# Side-chain swaps in a nanobody against a phage major tail protein

The target is a bacteriophage major tail protein, and the sequence used here may represent a single domain of it.

Target sequence: MAEERSEITPATAIKVTPTSGTVEKGKTTTLTVSFEPESATDKTFRAVSADPSTGTIAVKDMVITVTGVKAGKVSIPVISGNGQFATVAEVTVTEAGAAG

Starting nanobody: AVQLQASGGGFVQPGGSLRLSCAASGFTIYNKAVGWFRQAPGKEREFVSAILAILDYSYYADSVKGRFTISRDNSKNTVYLQMNSLRAEDTATYYCAATDLHGINIRRPEEYDYWGQGTQVTVSS

The two are predicted to dock like this:
Amino acid sequence: MAEERSEITPATAIKVTPTSGTVEKGKTTTLTVSFEPESATDKTFRAVSADPSTGTIAVKDMVITVTGVKAGKVSIPVISGNGQFATVAEVTVTEAGAAG
Amino acid sequence: AVQLQASGGGFVQPGGSLRLSCAASGFTIYNKAVGWFRQAPGKEREFVSAILAILDYSYYADSVKGRFTISRDNSKNTVYLQMNSLRAEDTATYYCAATDLHGINIRRPEEYDYWGQGTQVTVSS
């Protein structure tokens, strides 16, 4: 039963998509974390908001939900659970009703 | 321009300690990956340690875990490698390197864009 997989498929990269995006203050947008190859065995990762006063995050499965708090830019760095791969996305928070 | 300066190497007895410094100019160490690599004569450059300050994360090669500590001083824009319990196998030229977080493998030297000159560490009785 518990011996379905004895093989480790090492990741060769971590990605976050999109690498840049926008969100209106008080709204949310999502970032998706993925690994290369997609068959990689260990898909654990850590993500943080570099400035929670500008934008906060919540992580569920492979999705990072970013909530806009204050107009400005915030980086969302991501590192694989084994610490080998790192990437970053940037989210720009806009004021409500800033569309032209 | 981005510049890195590694220093602090020297001769030490087995079991001794050294602290290496990597001073950076042209960028802030906070938003880069900064790594230490080493190369002994006739061998390939190997990963030693890296710090990703924005993630509050430090990573070590298995061969140095528990003996080496990577750290930073943001006011001096400098990364340090404290090397304790040194062994003959630690003898090498040590290099610091830096790069942006663009989906990198922090253990691979070819992923790093900027390199300092090396500093020699020799461990011998």

The target site comprises strand residues Arg46, Val48, Pro77 to Ile79 and Phe85 to Val88, together with loop residues Ala50 and Asn82 to Gln84. Numbering is sequential along each chain and follows no antibody scheme. All structures and binding outcomes are computational estimates, and none has been measured.

Each variant is built from, and compared with, the best design so far, called the incumbent. The first incumbent is the starting nanobody, which cannot be placed on the target with confidence.

## 1. Ile54Val/Asn105Arg

The Ile54Val/Asn105Arg variant is predicted to bind the target about as well as the incumbent. In its model, Val54 in CDR2 rests against target Ala50 and Pro77, and Arg105 in CDR3 lies against target Phe85. These contacts bring no clear advantage, and the starting design offers no reliable pose for comparison. Neither swap is kept.

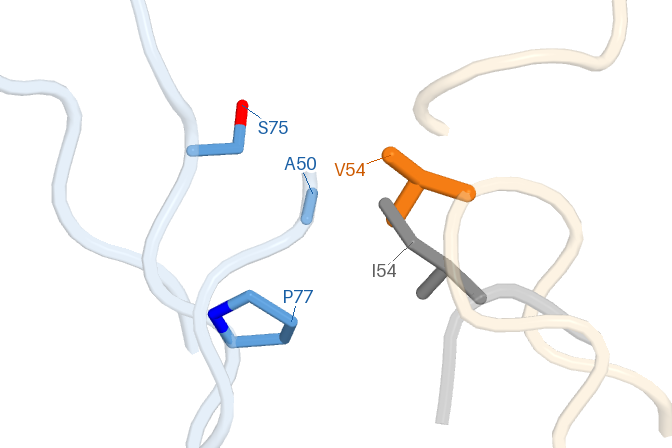
Ile54Val is shown with the old side chain in gray, the new one in orange, and target Ala50, Ser75 and Pro77 in blue. The close-ups each come from a single predicted structure, whose polar contacts are dashed; some don't hold up in repeat predictions, and the text doesn't count them.

## 2. Leu101His/Ile104Arg/Asn105Val

The predicted effect of Leu101His/Ile104Arg/Asn105Val, all in CDR3, is a looser hold on the target. Neither design has a dependable pose, so contacts cannot explain the difference. Replacing two aliphatic side chains with polar or charged ones may remove useful nonpolar surface. The starting design stays.

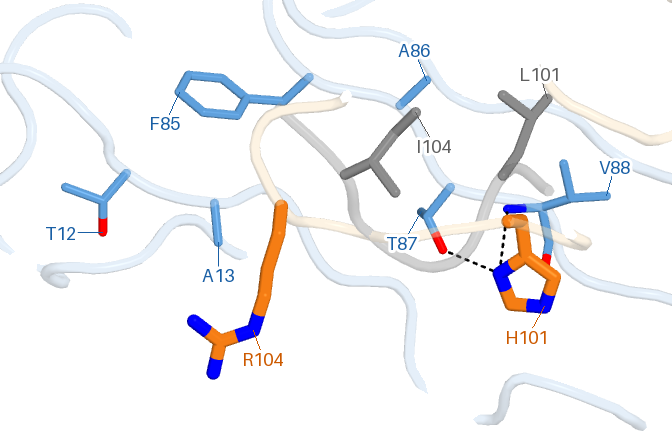
Leu101His and Ile104Arg are shown with target Thr12, Ala13 and Phe85 to Val88.

## 3. Leu101His

With Leu101His alone, the modelled hold on the target loosens. The pose remains uncertain, but the comparison isolates a preference for leucine over the more polar histidine at this CDR3 position. The swap may therefore account for part of the loss in variant 2, and it is discarded.

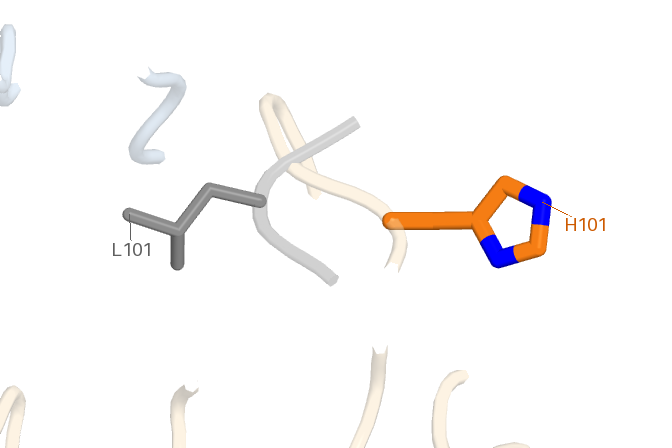
Leu101His is shown with the old binder superposed on the new pose and no target residue close enough to draw.

## 4. Tyr30Phe/Ala53Ile/Tyr57Phe

Tyr30Phe/Ala53Ile/Tyr57Phe is expected to come out ahead of the incumbent. The binder now adopts a defined pose, with Phe57 in CDR2 against target Ile79 and Gly83, a surface that plausibly suits a ring without a hydroxyl. Phe30 in CDR1 and Ile53 in CDR2 make no consistent contact, but indirect contributions cannot be excluded. All three swaps are carried forward.

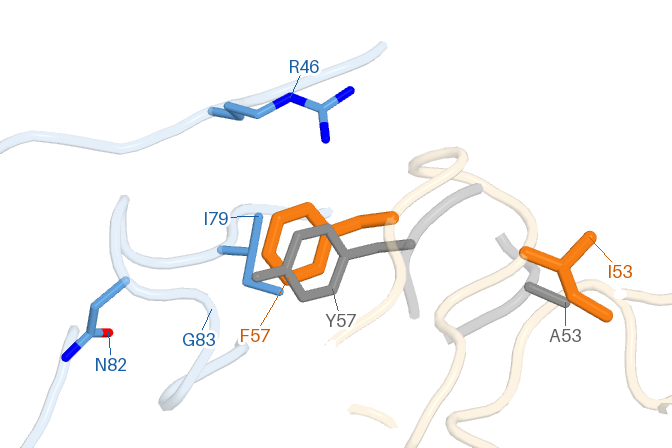
Tyr57Phe and Ala53Ile are shown with target Arg46, Ile79, Asn82 and Gly83.

## 5. Ile54Val/Gly103Leu/Arg107Gln

The Ile54Val/Gly103Leu/Arg107Gln variant is predicted to bind far worse. In the incumbent, Ile54 contacts target Ala50 and Pro77, while in CDR3 Gly103 forms a backbone-to-backbone hydrogen bond with target Ala86 and Arg107 lies against target Gln84. The variant has no reliable pose and is dropped. Leucine may obstruct the close backbone approach that glycine permits, although the swaps are not separated here.

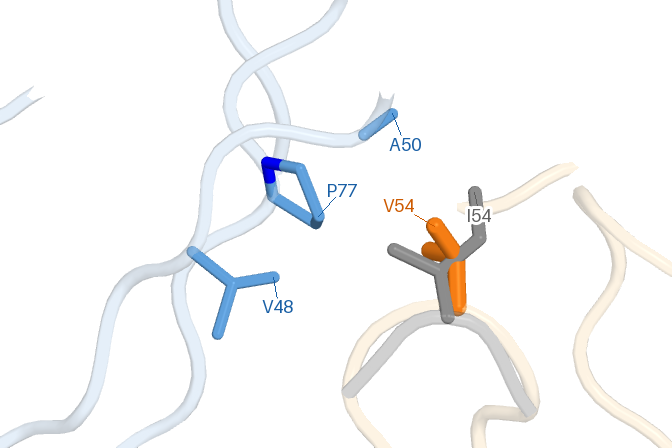
Ile54Val is shown with target Val48, Ala50 and Pro77, with the variant superposed on the earlier pose.

## 6. Asp113Lys

The computed effect of Asp113Lys is a tighter hold. Neither residue at this CDR3 position touches the target consistently, so contacts do not explain the gain. The charge reversal might alter loop conformation or longer-range electrostatics. This variant becomes the incumbent.

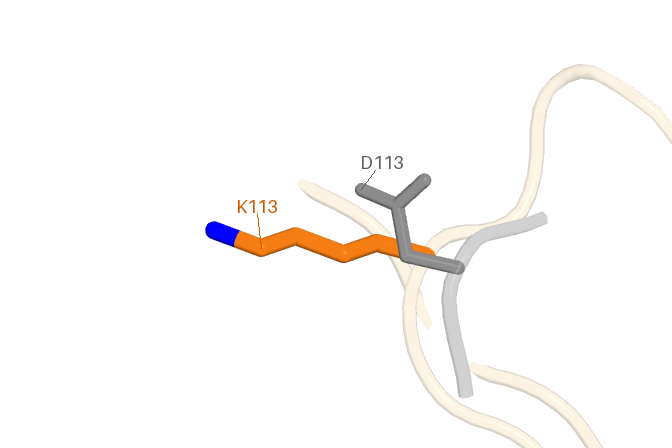
Asp113Lys is shown with no target residue close enough to draw.

## 7. Leu55Tyr/Leu101Ala

With Leu55Tyr/Leu101Ala, the predicted hold loosens sharply. In the incumbent, Leu55 in CDR2 sits against target Val48, Pro77 and Ile79 and hydrogen-bonds through its backbone to target Arg46. Binder Leu101 contacts target Val88 and pairs with the backbone of Thr87 and Val88. The variant cannot be placed confidently and is rejected. Tyrosine may be too bulky for the first patch, alanine too small for the second, or both.

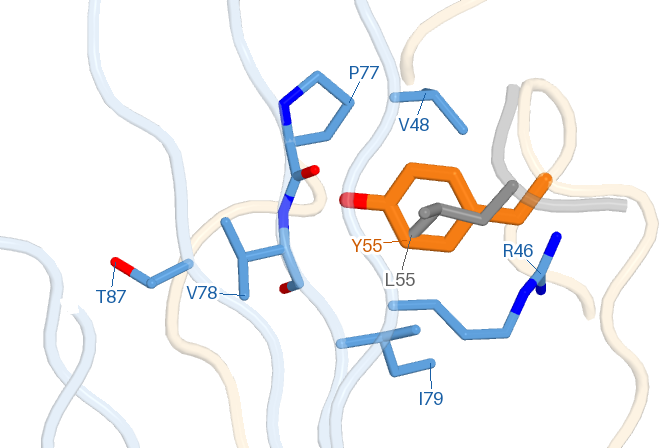
Leu55Tyr is superposed on the earlier pose, with target Arg46, Val48, Pro77 to Ile79 and Thr87.

## 8. Ile54Val/Glu111Ser

Ile54Val/Glu111Ser is expected to finish far ahead of the incumbent. Val54 touches target Ala50 and Pro77 just as isoleucine does, and CDR3 position 111 has no stable contact before or after, leaving the large gain unexplained by contacts. Ile54Val also appears in variants 1 and 5 without a net benefit, which hints at a role for removing the negative charge, but neither swap is isolated. Both are kept.

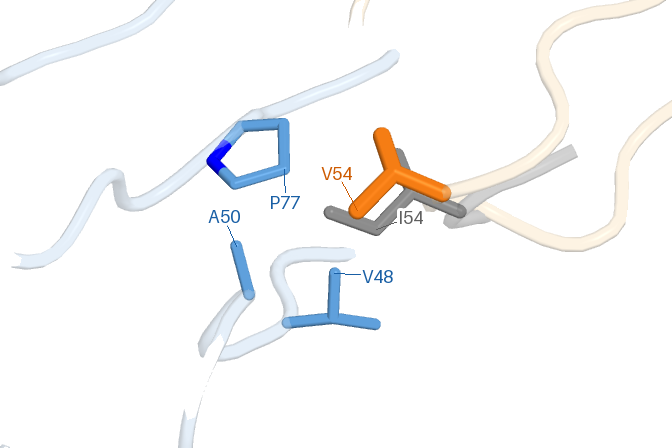
Ile54Val is shown with target Val48, Ala50 and Pro77.

## 9. Val54Leu/Leu101Thr/His102Trp

The Val54Leu/Leu101Thr/His102Trp variant is predicted to bind far worse. The incumbent sets Val54 against target Ala50 and Pro77, and both Leu101 and His102 against target Val88, whereas the variant has no dependable pose. A shorter, polar threonine beside a bulky tryptophan may fit poorly around that valine, and the longer Leu54 could also contribute. The incumbent stands.

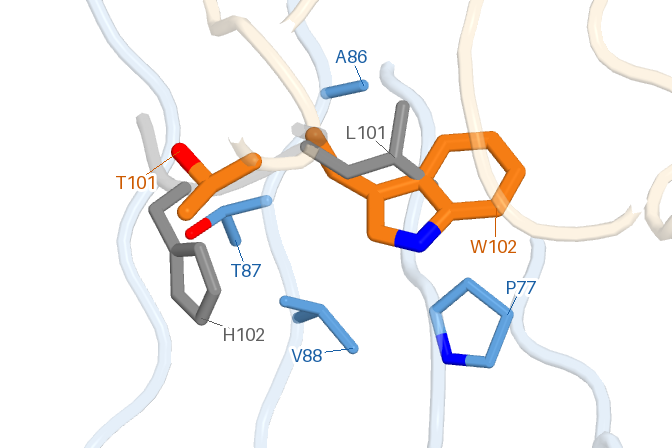
His102Trp and Leu101Thr are superposed on the earlier pose, with target Pro77 and Ala86 to Val88.

## 10. Phe30Tyr/Ile53Ala/Arg107Gly

The modelled effect of Phe30Tyr/Ile53Ala/Arg107Gly is a looser hold. Binder residue 30 only grazes target Ala50 in either form, and residue 53 still has no regular partner. Gly107, however, gives up the arginine's hydrogen bond to the backbone of target Asn82 and its contact with Gln84, and binder Asn105 also leaves Gln84. These losses are the likeliest cause, and no swap is retained.

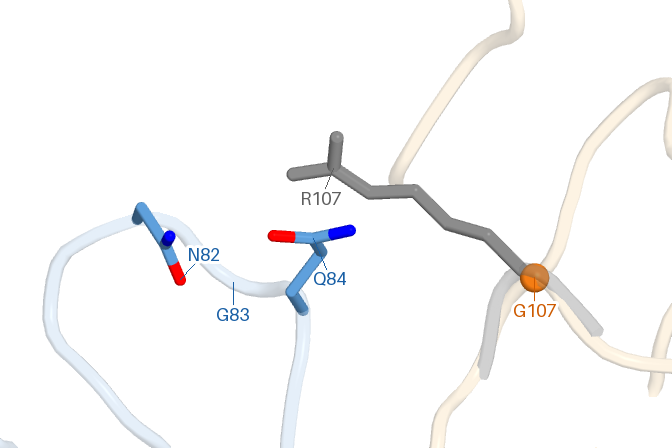
Arg107Gly is shown with target Asn82, Gly83 and Gln84.

## 11. Phe30Tyr/Asn105Arg/Arg107Gly

With Phe30Tyr/Asn105Arg/Arg107Gly, the computed hold loosens. Residue 30 still brushes target Ala50, and Gly107 again loses target Asn82 and Gln84. Where Asn105 touches target Gln84 and Phe85, Arg105 keeps only Phe85. Binder Tyr59 gains a hydrogen bond to target Gln84 and binder Ile106 reaches target Ile79, but these additions apparently do not compensate. The incumbent is unchanged.

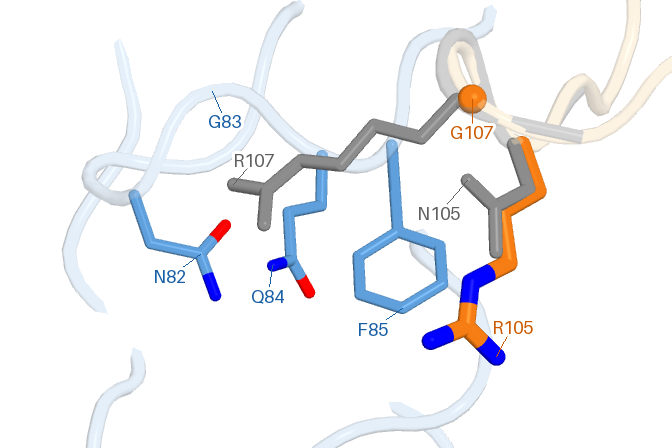
Asn105Arg and Arg107Gly are shown with target Asn82 to Phe85.

## 12. Arg107Ser

Arg107Ser is expected to fall behind the incumbent. Serine lacks the hydrogen bond to the backbone of target Asn82 and only skims Gln84. Binder Asn105 also loses target Gln84, and binder Leu55 loses its backbone hydrogen bond to target Arg46. This single swap suggests that the reach and donor groups of arginine matter at the target loop, in keeping with the glycine and glutamine variants. Arg107 stays.

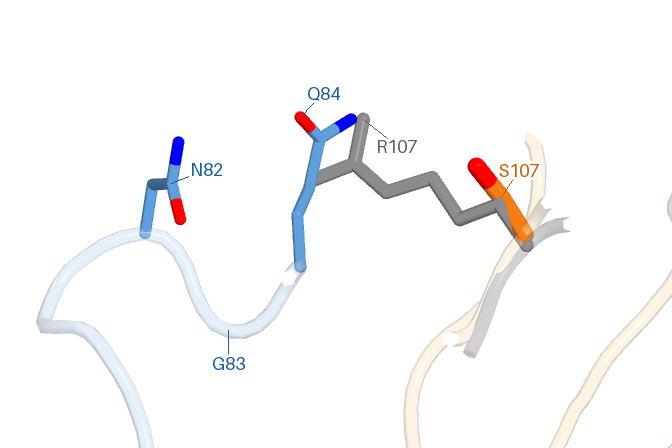
Arg107Ser is shown with target Asn82, Gly83 and Gln84.

## 13. Phe30Tyr/Leu55Gly/Asp56Arg

The Phe30Tyr/Leu55Gly/Asp56Arg variant is predicted to bind far worse. Gly55 retains only glancing contact with target Val48 and Pro77, losing Ile79 and the hydrogen bond to Arg46. Arg56 gives up the aspartate's light touch on target Arg46 and may be repelled by it, while residue 30 still grazes target Ala50.

Elsewhere, binder Leu52, Phe57 and Tyr59 gain contacts with target Ala86, Val48 and Ile79, respectively, but binder Phe57, Leu101 and His102 lose their links to target Gly83, Thr87 and Val88. Uncovering the hydrophobic patch beneath Leu55 plausibly drives this rearrangement. The variant is discarded.

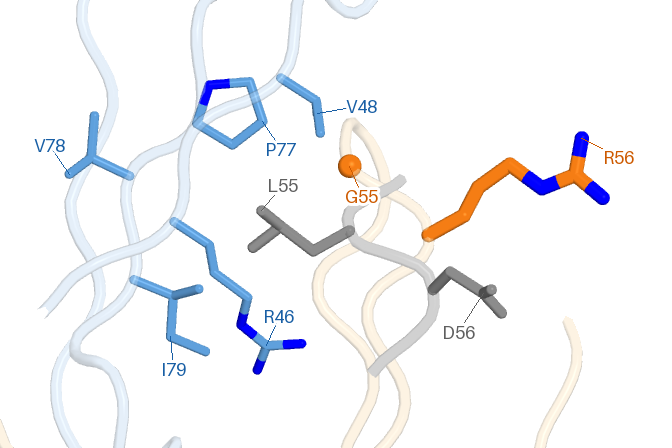
Leu55Gly and Asp56Arg are shown with target Arg46, Val48 and Pro77 to Ile79.

## 14. Asn31Asp/Lys32His

The predicted effect of Asn31Asp/Lys32His is a tighter hold. Neither CDR1 position engages the target consistently, before or after. Binder Ile106 nevertheless gains contacts with target Ile79 and Ala86, while binder Leu101 loses its backbone hydrogen bond to target Thr87. The benefit may be indirect, through a shift in CDR3 that buries more nonpolar surface. Both swaps enter the incumbent.

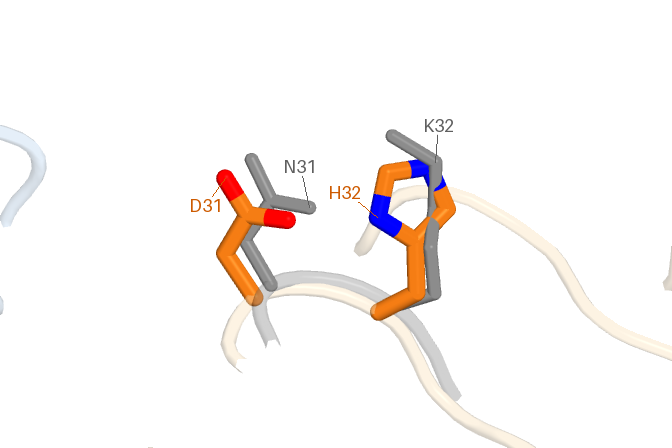
Asn31Asp and Lys32His are shown with no target residue close enough to draw.

## 15. Leu55Gln/Phe57Ser/Ile106Val

With Leu55Gln/Phe57Ser/Ile106Val, the modelled hold loosens greatly. Gln55 still covers target Val48, Pro77 and Ile79, but exchanges the hydrogen bond to Arg46 for one to the Pro77 backbone. Ser57 leaves target Ile79 and Gly83 and merely brushes Arg46. Val106 keeps its interactions with target Gln84 but loses Ile79 and Ala86.

Binder Arg107 also loses its bond to target Asn82, while binder Leu52 and Tyr59 pick up target Ile79 and Gly83, respectively. All three swaps reduce nonpolar cover around target Ile79, a likely reason for the decline, and none is kept.

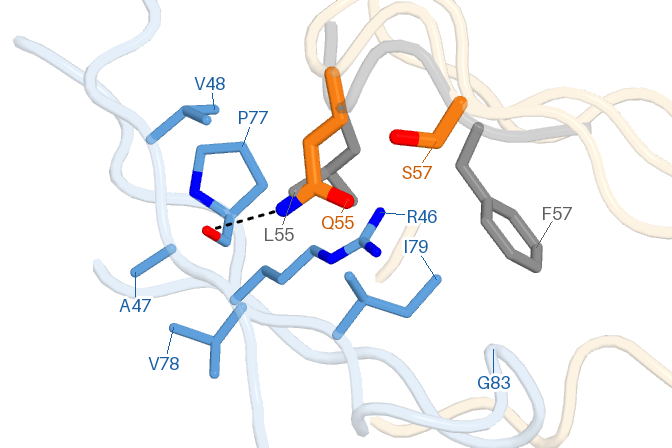
Leu55Gln and Phe57Ser are shown with target Arg46 to Val48, Pro77 to Ile79 and Gly83.

## 16. Ile106Leu

Ile106Leu is expected to come out far behind the incumbent. Leucine preserves the backbone hydrogen bond and packing with target Gln84 but loses Ile79 and Ala86, and binder Arg107 again loses its bond to target Asn82. Because the two side chains are isomers, shape appears to matter beyond hydrophobicity. Valine shows the same losses in variant 15, suggesting that both the length and the branching of isoleucine are needed. Ile106 is retained.

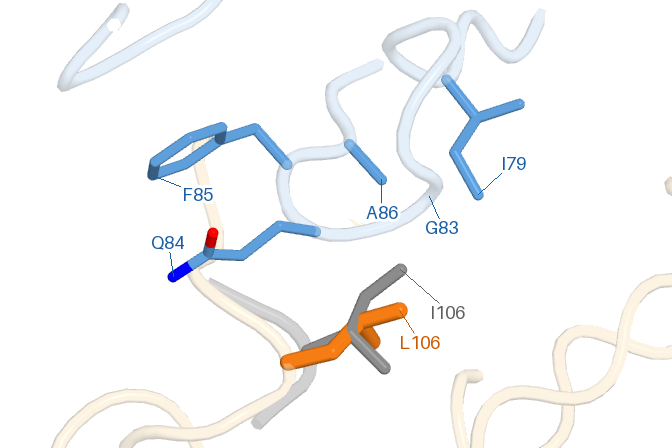
Ile106Leu is shown with target Ile79 and Gly83 to Ala86.

## 17. Gly103Val

The Gly103Val variant is predicted to bind far worse. Gly103 hydrogen-bonds through its backbone to target Thr87, whereas the valine variant has no reliable pose. Together with Gly103Leu in variant 5, this suggests that the position lacks room for a bulky side chain or needs backbone angles that favor glycine. The swap is rejected.

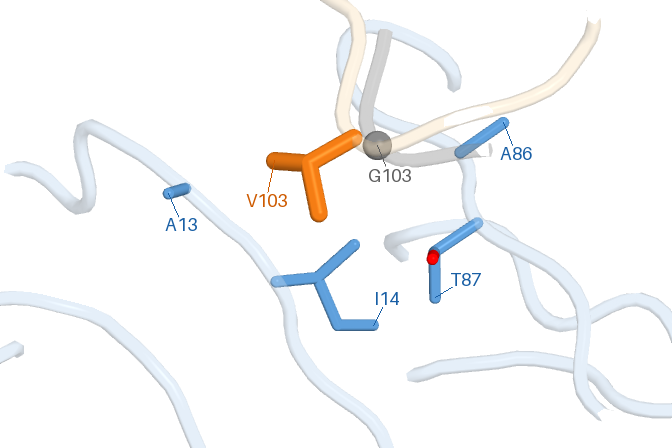
Gly103Val is shown with target Ala13, Ile14, Ala86 and Thr87.

## Final design and target preferences

The best design overall is variant 14, which is predicted to bind far better than the starting nanobody and has a confidently modelled interface. It carries Tyr30Phe/Asn31Asp/Lys32His/Ala53Ile/Ile54Val/Tyr57Phe/Glu111Ser/Asp113Lys.

Final sequence: AVQLQASGGGFVQPGGSLRLSCAASGFTIFDHAVGWFRQAPGKEREFVSAILIVLDFSYYADSVKGRFTISRDNSKNTVYLQMNSLRAEDTATYYCAATDLHGINIRRPESYKYWGQGTQVTVSS

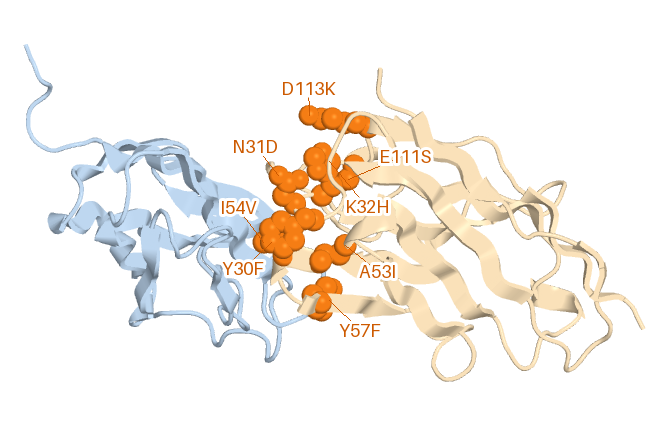
The final complex is shown with the target in pale blue, the binder in pale orange and side chains that differ from the start as orange spheres.

In CDR2, the predictions favor nonpolar side chains: Val54 against target Ala50 and Pro77, Leu55 over target Val48, Pro77 and Ile79, and Phe57 on target Ile79 and Gly83. This evidence comes from combined swaps, so the individual preferences are less certain.

In CDR3, they favor a segment running along target Asn82 to Val88, with binder Ile104 and Ile106 pairing backbone to backbone with target Ala86 and Gln84. Binder His102 contacts target Val88, and binder Asn105 contacts target Gln84 and Phe85. Single swaps support leucine at binder position 101, glycine at 103, isoleucine at 106 and arginine, a long hydrogen-bond donor, at 107.

The predictions disfavor small or polar replacements over the target's hydrophobic patch, bulk at binder position 103, altered branching at 106 and shorter side chains at 107. Every predicted gain includes a swap without consistent target contact, so the favored approach is to preserve these interface residues and vary the positions around them.